Designing a minibinder against a Nematostella fibronectin type-III domain

An exposed β-strand edge poses a mixed chemical problem. Its backbone needs hydrogen-bond partners in the proper register, while the side chains around it, some oily and some polar, each need a compatible neighbour. Here that edge belongs to a fibronectin type-III domain-containing protein from Nematostella vectensis, and the binder is a 74-residue miniprotein. All structures and binding effects below are computed, not measured in a laboratory.

Target sequence: MPTASPREPVSLLPPPKPNASIAVVQNGIVLSWNMNLDSVHEQIDNYELFACQDGTEASTPSIMWKKIGVVKALPLPMACTLTQFSSGSCYKFAVRAVDTRAREGPFSDPCVITLKK

Starting binder: GGWDFIMKLQAFVELPNAKKYTKKEIKKKALKIAKKQLKKLEKGWRYIGFDIAPSPKDPDNAVLVFTYEKKVKN

Modelled complex:
């Protein structure tokens, strides 16, 4: 279908910051998140889940973030239970959204958890 | 590896006017939704099942809670 002009951009906003929370379950955690999405935002394609492990207490500043999962967008809210951790006792988690135009939104505030070994 | 774990993903879907459906009808609807969501999730995920809960938004509705599972190696 031809366009009437060379530029017809629809200026939809990139993803907003997710609201993430974490809860301890028997041998793991539940990471859940939601977002305030409306018609001004581009559709979300996926969520990127990041974690870092600190071999010391959560107050230690040395942190390496690693993308631990990419989950295609399903209706919000979404929750993910992580169990059977192979090592470590202190973790931080964060979530960001990526829209269908491949724009990355800001990370959620980090969720910090300490698991018993 | 240091980051191996089991990831269980839950997805929540509102089912309007849930009381008008039989359990069999709800199961059929859930299966259709799960197949679509699983195809969207792509590699490594498998469908575990669904649960049904009352909707906090509307007492005539239910929320279908779908569970998918993936083993993650990092």
């Amino acid at each position: 279908m031809p366009t009437a002009s060379p530029r017809e951009p629809v200026s939809l906003l990139p993803p907003p910051k997710p609201n993430a929370s974490i809860a301890v379950v028997q041998n793991g955690i539940v990471l859940s998140w939601n977002m305030n999405l409306d018609s001004v935002h581009e559709q979300i394609d996926n969520y990127e889940l990041f974690a870092c492990q600190d071999g010391t207490e959560a107050s230690t500043p040395s942190i390496m973030w690693k993308k631990i999962g990419v989950v295609k967008a399903l209706p919000l809210p979404m929750a993910c239970t992580l169990t059977q951790f192979s090592s470590g006792s202190c973790y931080k988690f964060a979530v960001r959204a990526v829209d269908t135009r491949a724009r990355e939104g800001p990370f959620s505030d980090p969720c910090v958890i300490t698991l018993k070994k | 590896g240091g980051w191996d774990f089991i990831m269980k993903l839950q997805a929540f879907v509102e089912l309007p006017n849930a009381k008008k459906y039989t359990k069999k009808e709800i199961k059929k609807k859930a299966l259709k939704i799960a197949k679509k969501q699983l195809k969207k999730l792509e590699k490594g995920w498998r469908y575990i099942g669904f649960d049904i809960a009352p909707s906090p938004k509307d007492p005539d509705n239910a929320v279908l809670v779908f569970t998918y599972e993936k083993k993650v190696k990092n």

The binder's first strand pairs with the target backbone at A79, T81 and T83. The loop before that strand reaches toward target I68 and Y91, and the binder's helix lies against target L74. Every edit is to the binder, and each mutant is compared with its parent, the best design so far.

The first mutant combines W3F and I6T. Binder W3, in the loop, rests against target A51, C52, Q53, I68 and Y91, while I6, on the strand, pairs with the backbone of target T83 and touches Q84. Predicted binding is weaker. No reliable pose emerges, so contacts cannot explain the loss, though the smaller ring may fill the tryptophan's site less well.

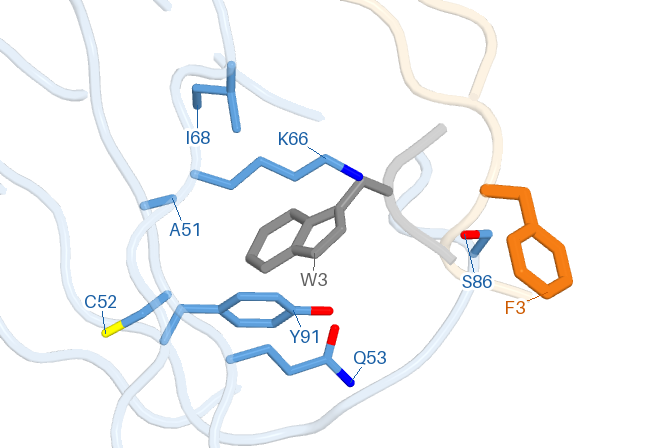
W3F overlaid on the parent's pose, with the old side chain gray, the new one orange, and target residues including A51, Q53, I68 and Y91 blue. Only one of the repeated predictions is pictured each time, with dashes for its possible hydrogen bonds; some don't hold up in repeat predictions, and the text doesn't count them.

F12E and E42D change a strand residue that touches target P77 and a loop residue that lies against target K72. Predicted affinity is lower, and the binder's placement is uncertain. Putting a charge where a ring meets proline could be costly, but so could shortening the acid beside the lysine.

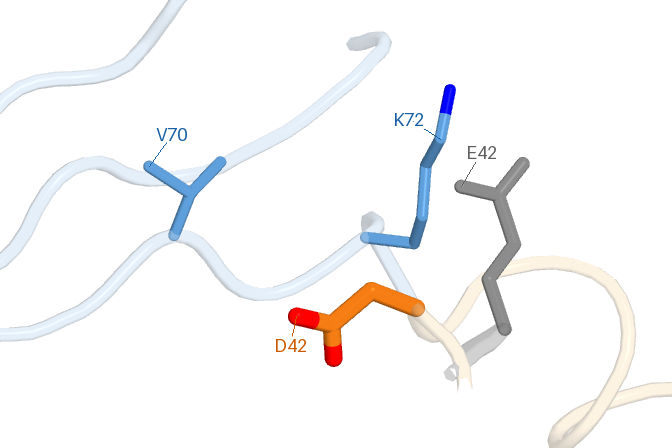
E42D overlaid on the parent's pose, near target V70 and K72.

Q10M comes paired with L41A. Binder Q10 makes a backbone hydrogen bond with target A79, and L41, on the helix, contacts target L74. Computed binding goes down, with no dependable model of the complex. Trimming the leucine plausibly removes useful hydrophobic contact, although the methionine may also contribute.

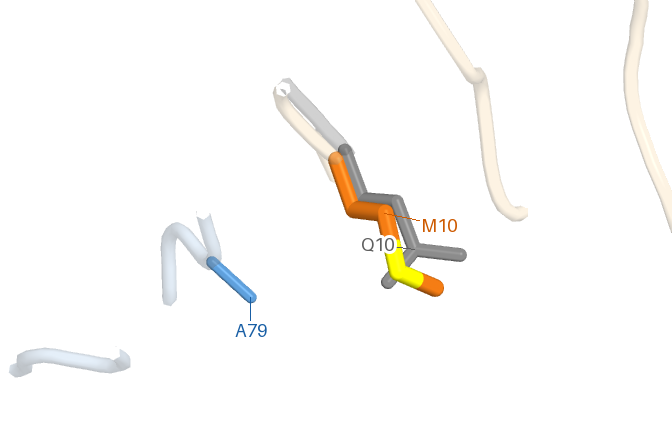
Q10M overlaid on the parent's pose, beside target A79.

I6T appears again, now with Y68F. Binder I6 sits by target T83 and Q84, and binder Y68, on the third strand, only grazes target L74. The result is a predicted loss, again without a trustworthy pose. Threonine at 6 is common to two losing mutants, which makes it suspect without proving it responsible.

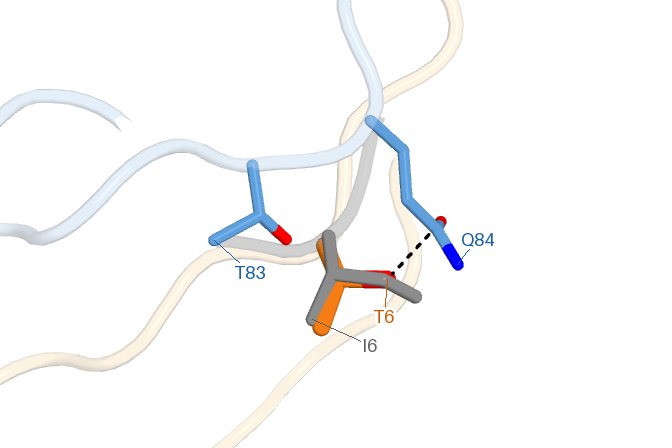
I6T beside target T83 and Q84.

I6E alone replaces the same isoleucine, next to target T83 and Q84, with an acid. Predicted binding is improved, and this mutant becomes the parent. E6 keeps the backbone bond to target T83 but gives up the Q84 contact. Elsewhere, binder K40 trades a hydrogen bond to target A73 for contact with target L74, and binder N74 leaves target K66. These shifts do not clearly explain the gain; perhaps a polar side chain simply suits these polar neighbours.

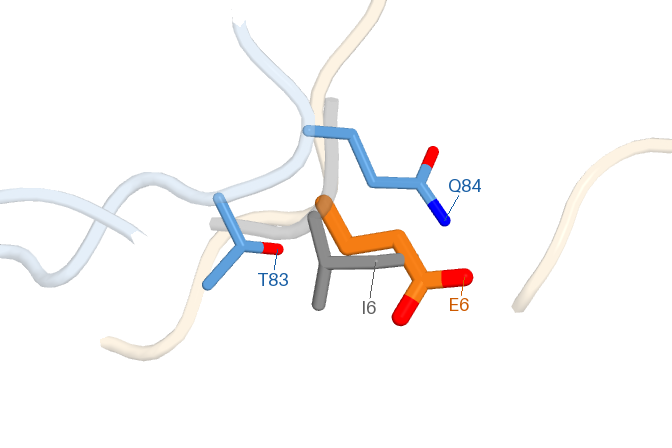
I6E beside target T83 and Q84.

E6D and Q10H alter two strand residues whose backbones bond to target T83 and A79, respectively. Predicted affinity is much higher, and both edits are carried forward. The backbone bonds persist, and H10 now lies against target A79, C80 and T81, adding a hydrogen bond to T81. Binder M7 loses contact with target C80, and binder A11 eases away from target L74. Histidine's flat ring and polar nitrogens offer a likely explanation for the gain, though this mutant alone cannot separate the edits.

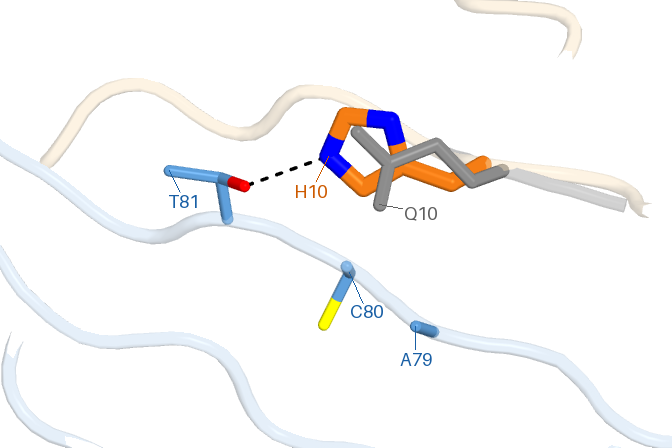
Q10H with target A79, C80 and T81.

Next are K8E and F12L. Binder K8 pairs with the backbone of target T81, and F12 in this parent covers target P77, M78 and A79. There is a large predicted loss. E8 retains the backbone bond, but L12 only brushes target P75 and P77, and binder H10 no longer nestles against T81. Losing the ring's broad surface probably matters, and the charge reversal may add to the cost.

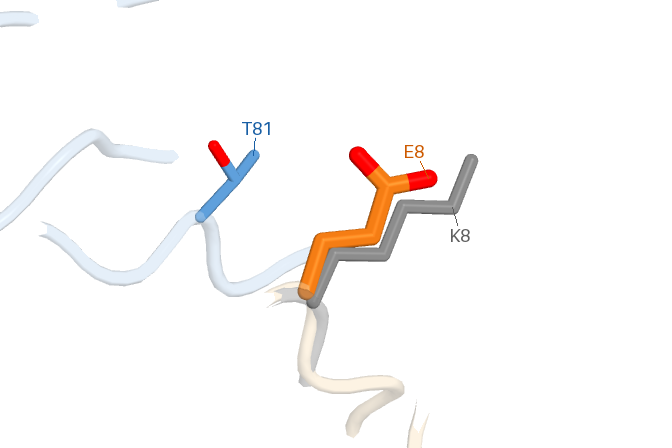
K8E opposite target T81.

K8Y and A11F put two rings on the strand, where K8 bonds to the backbone of target T81 and A11 just reaches target L74. Predicted binding is reduced. Yet Y8 contacts target T81 and T83, and F11 meets target L74 and P75. Other contacts also form, while binder M7 shifts from target L49 to C80. The contacts give no clear reason for the loss, a reminder that touching more surface need not mean fitting better.

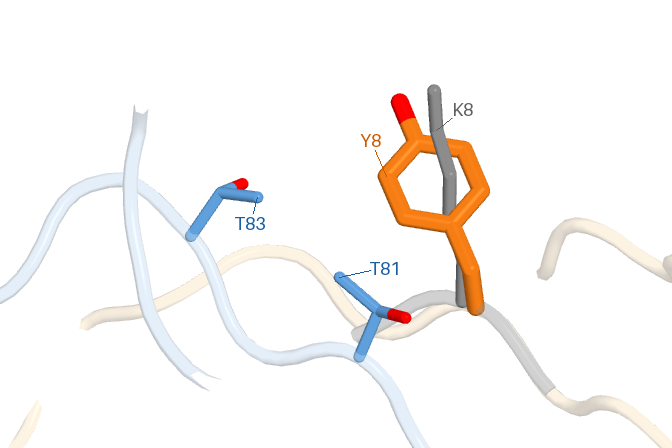
K8Y with target T81 and T83.

G2H and D6F replace a loop glycine that skims target K66 and the aspartate paired with target T83. Computed binding goes down. H2 finds no lasting partner, while F6 keeps the backbone bond and touches target Q84. An oily ring may be poorly suited to this polar spot, or the loop may need glycine's flexibility.

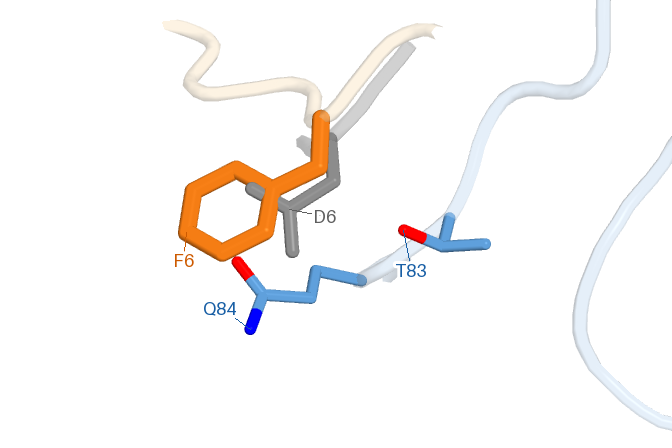
D6F beside target T83 and Q84.

D6E, by itself, lengthens the acid that pairs with target T83. Predicted binding is essentially unchanged, and the parent keeps D6. E6 holds the backbone bond and adds contact with target Q84, to no evident benefit. This mutant also differs from the earlier I6E parent only by Q10H, so the large predicted gain from E6D with Q10H can now be assigned to the histidine.

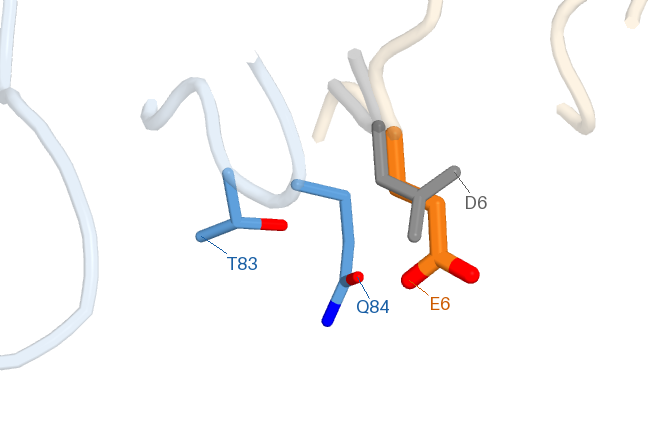
D6E beside target T83 and Q84.

D6L is combined with L41A, changing both the backbone partner of target T83 and the helix leucine resting on target L74. Predicted binding is far weaker. L6 keeps its backbone bond and touches target Q84, but A41 makes no consistent contact. Binder H10 loses its backbone bond to target A79, and binder K40 comes close to the like charge of target K72. The leucine at 41 may help seat helix and strand together, which would fit both losing L41A mutants, but removing the acid at 6 could also contribute.

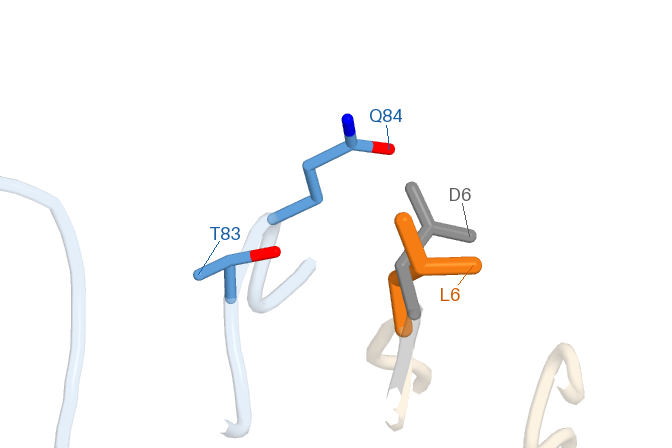
D6L beside target T83 and Q84.

W3Y and L9F act on separate patches. Binder W3 lies against target A51, C52, Q53, I68 and Y91, and L9 touches target V71 and M78. The pair gives a predicted gain and becomes part of the parent. Y3 retains most of the tryptophan's contacts, swaps target Y91 for K66, and hydrogen-bonds to the backbones of target Q53 and M64. F9 reaches target W33, L49, V71 and C80. Tyrosine seems to add polar anchoring while phenylalanine fills a hydrophobic hollow, but their shares are unknown.

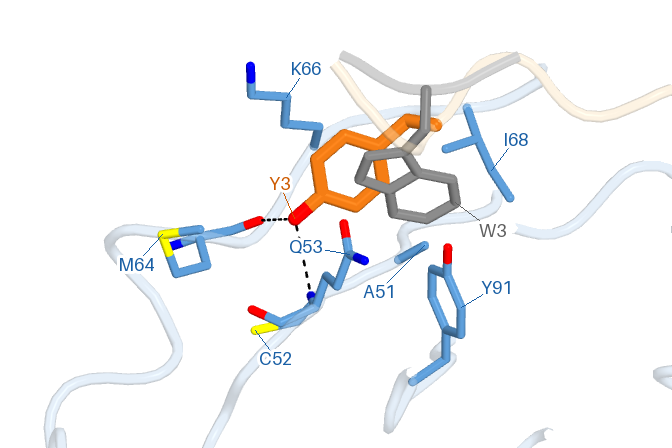
W3Y among target residues including A51, Q53, M64, K66 and I68.

F5I changes a loop ring surrounded by target I68, L82, F85, Y91 and F93. Predicted affinity is lower. I5 still meets target L82 and F85 but loses the others. This lone edit points directly at position 5, where the smaller, branched side chain apparently cannot span the aromatic-rich pocket.

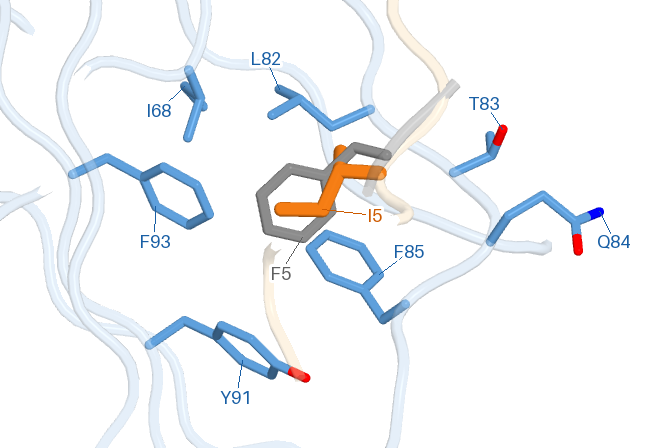
F5I with target residues including I68, L82, F85, Y91 and F93.

In the mutant with D4E and F9L, the old loop aspartate lightly touches target Q84, and the old ring sits among target W33, L49, V71 and C80. Predicted binding is reduced. E4 makes only glancing contact with target T83 and Q84, L9 returns to target V71 and M78, and binder A11 and Y68 both lose contact with target L74. This supports a role for the ring at 9, although D4E prevents a clean test.

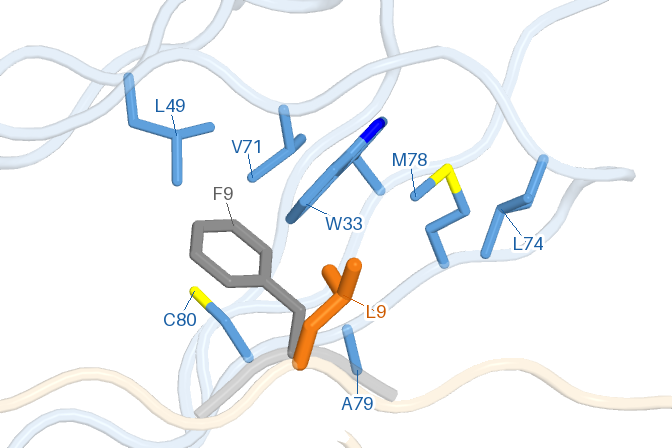
F9L with target residues including W33, L49, V71, M78 and C80.

V13I enlarges a strand residue that has no regular contact with the target. Computed binding stays about the same, so the parent retains valine. I13 does reach target P75, but this peripheral contact appears to be worth little.

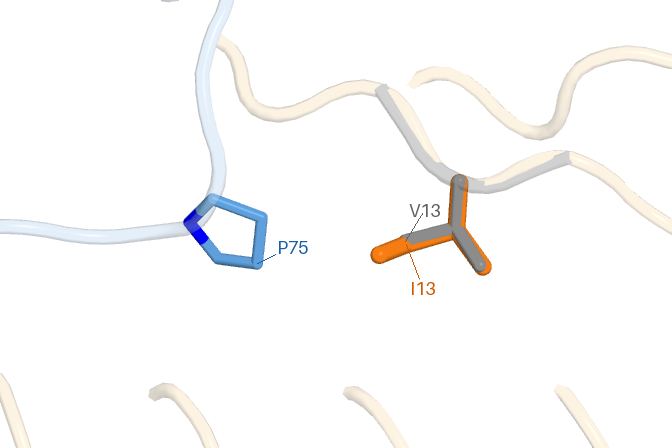
V13I beside target P75.

K8R and Y68F are both conservative swaps. Binder K8 pairs with the backbone of target T81, and binder Y68 now rests against target L74. Predicted affinity is much lower, and the complex cannot be modelled with confidence, leaving no contacts to explain why. Both mutants containing Y68F lose, which hints that the hydroxyl matters, but every mutant that replaces K8 loses too.

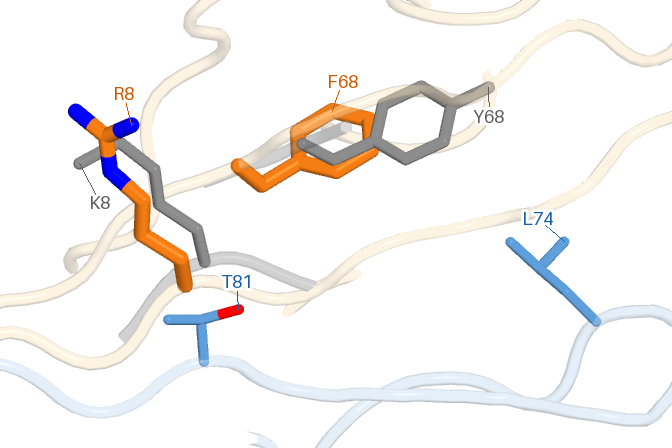
K8R and Y68F with target L74 and T81.

The best design overall is the parent produced by W3Y and L9F. It differs from the start by W3Y, I6D, L9F and Q10H, its predicted binding is far stronger, and its interface is modelled with confidence.

Final binder: GGYDFDMKFHAFVELPNAKKYTKKEIKKKALKIAKKQLKKLEKGWRYIGFDIAPSPKDPDNAVLVFTYEKKVKN

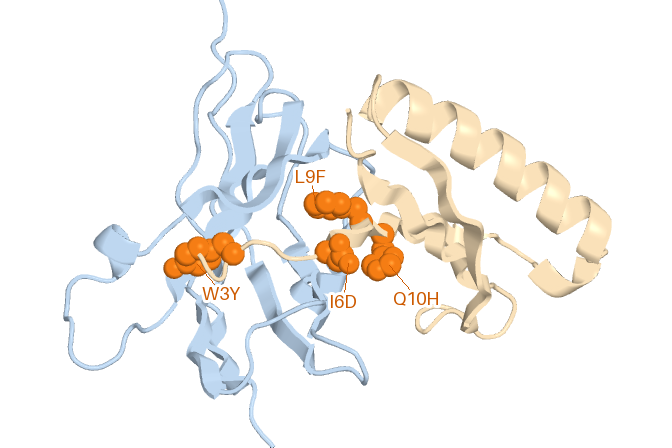
The whole final complex, with the target pale blue, the binder pale orange, and the side chains changed by W3Y, I6D, L9F and Q10H as orange spheres.

The predictions favor a binder strand whose positions 6, 8 and 10 pair with the backbone of target T83, T81 and A79. Along it, they favor an acid of either length at 6 and histidine at 10, which both lies against the target strand and hydrogen-bonds to T81. They also favor phenylalanine at 5, in the pocket formed by target I68, L82, F85, Y91 and F93. With less certainty, because the edits come in pairs, they favor tyrosine at 3 near the backbones of target Q53 and M64, phenylalanine at 9 toward target W33 and L49, phenylalanine at 12 over target P77 to A79, and leucine at 41 against target L74.

The same predictions argue against shrinking the hydrophobic side chains at 5, 9, 12 and 41, putting an oily residue or threonine at 6, or adding rings at 8 and 11 together. Binder K8 and Y68 are safest kept, since even conservative replacement of the pair brings a large predicted loss.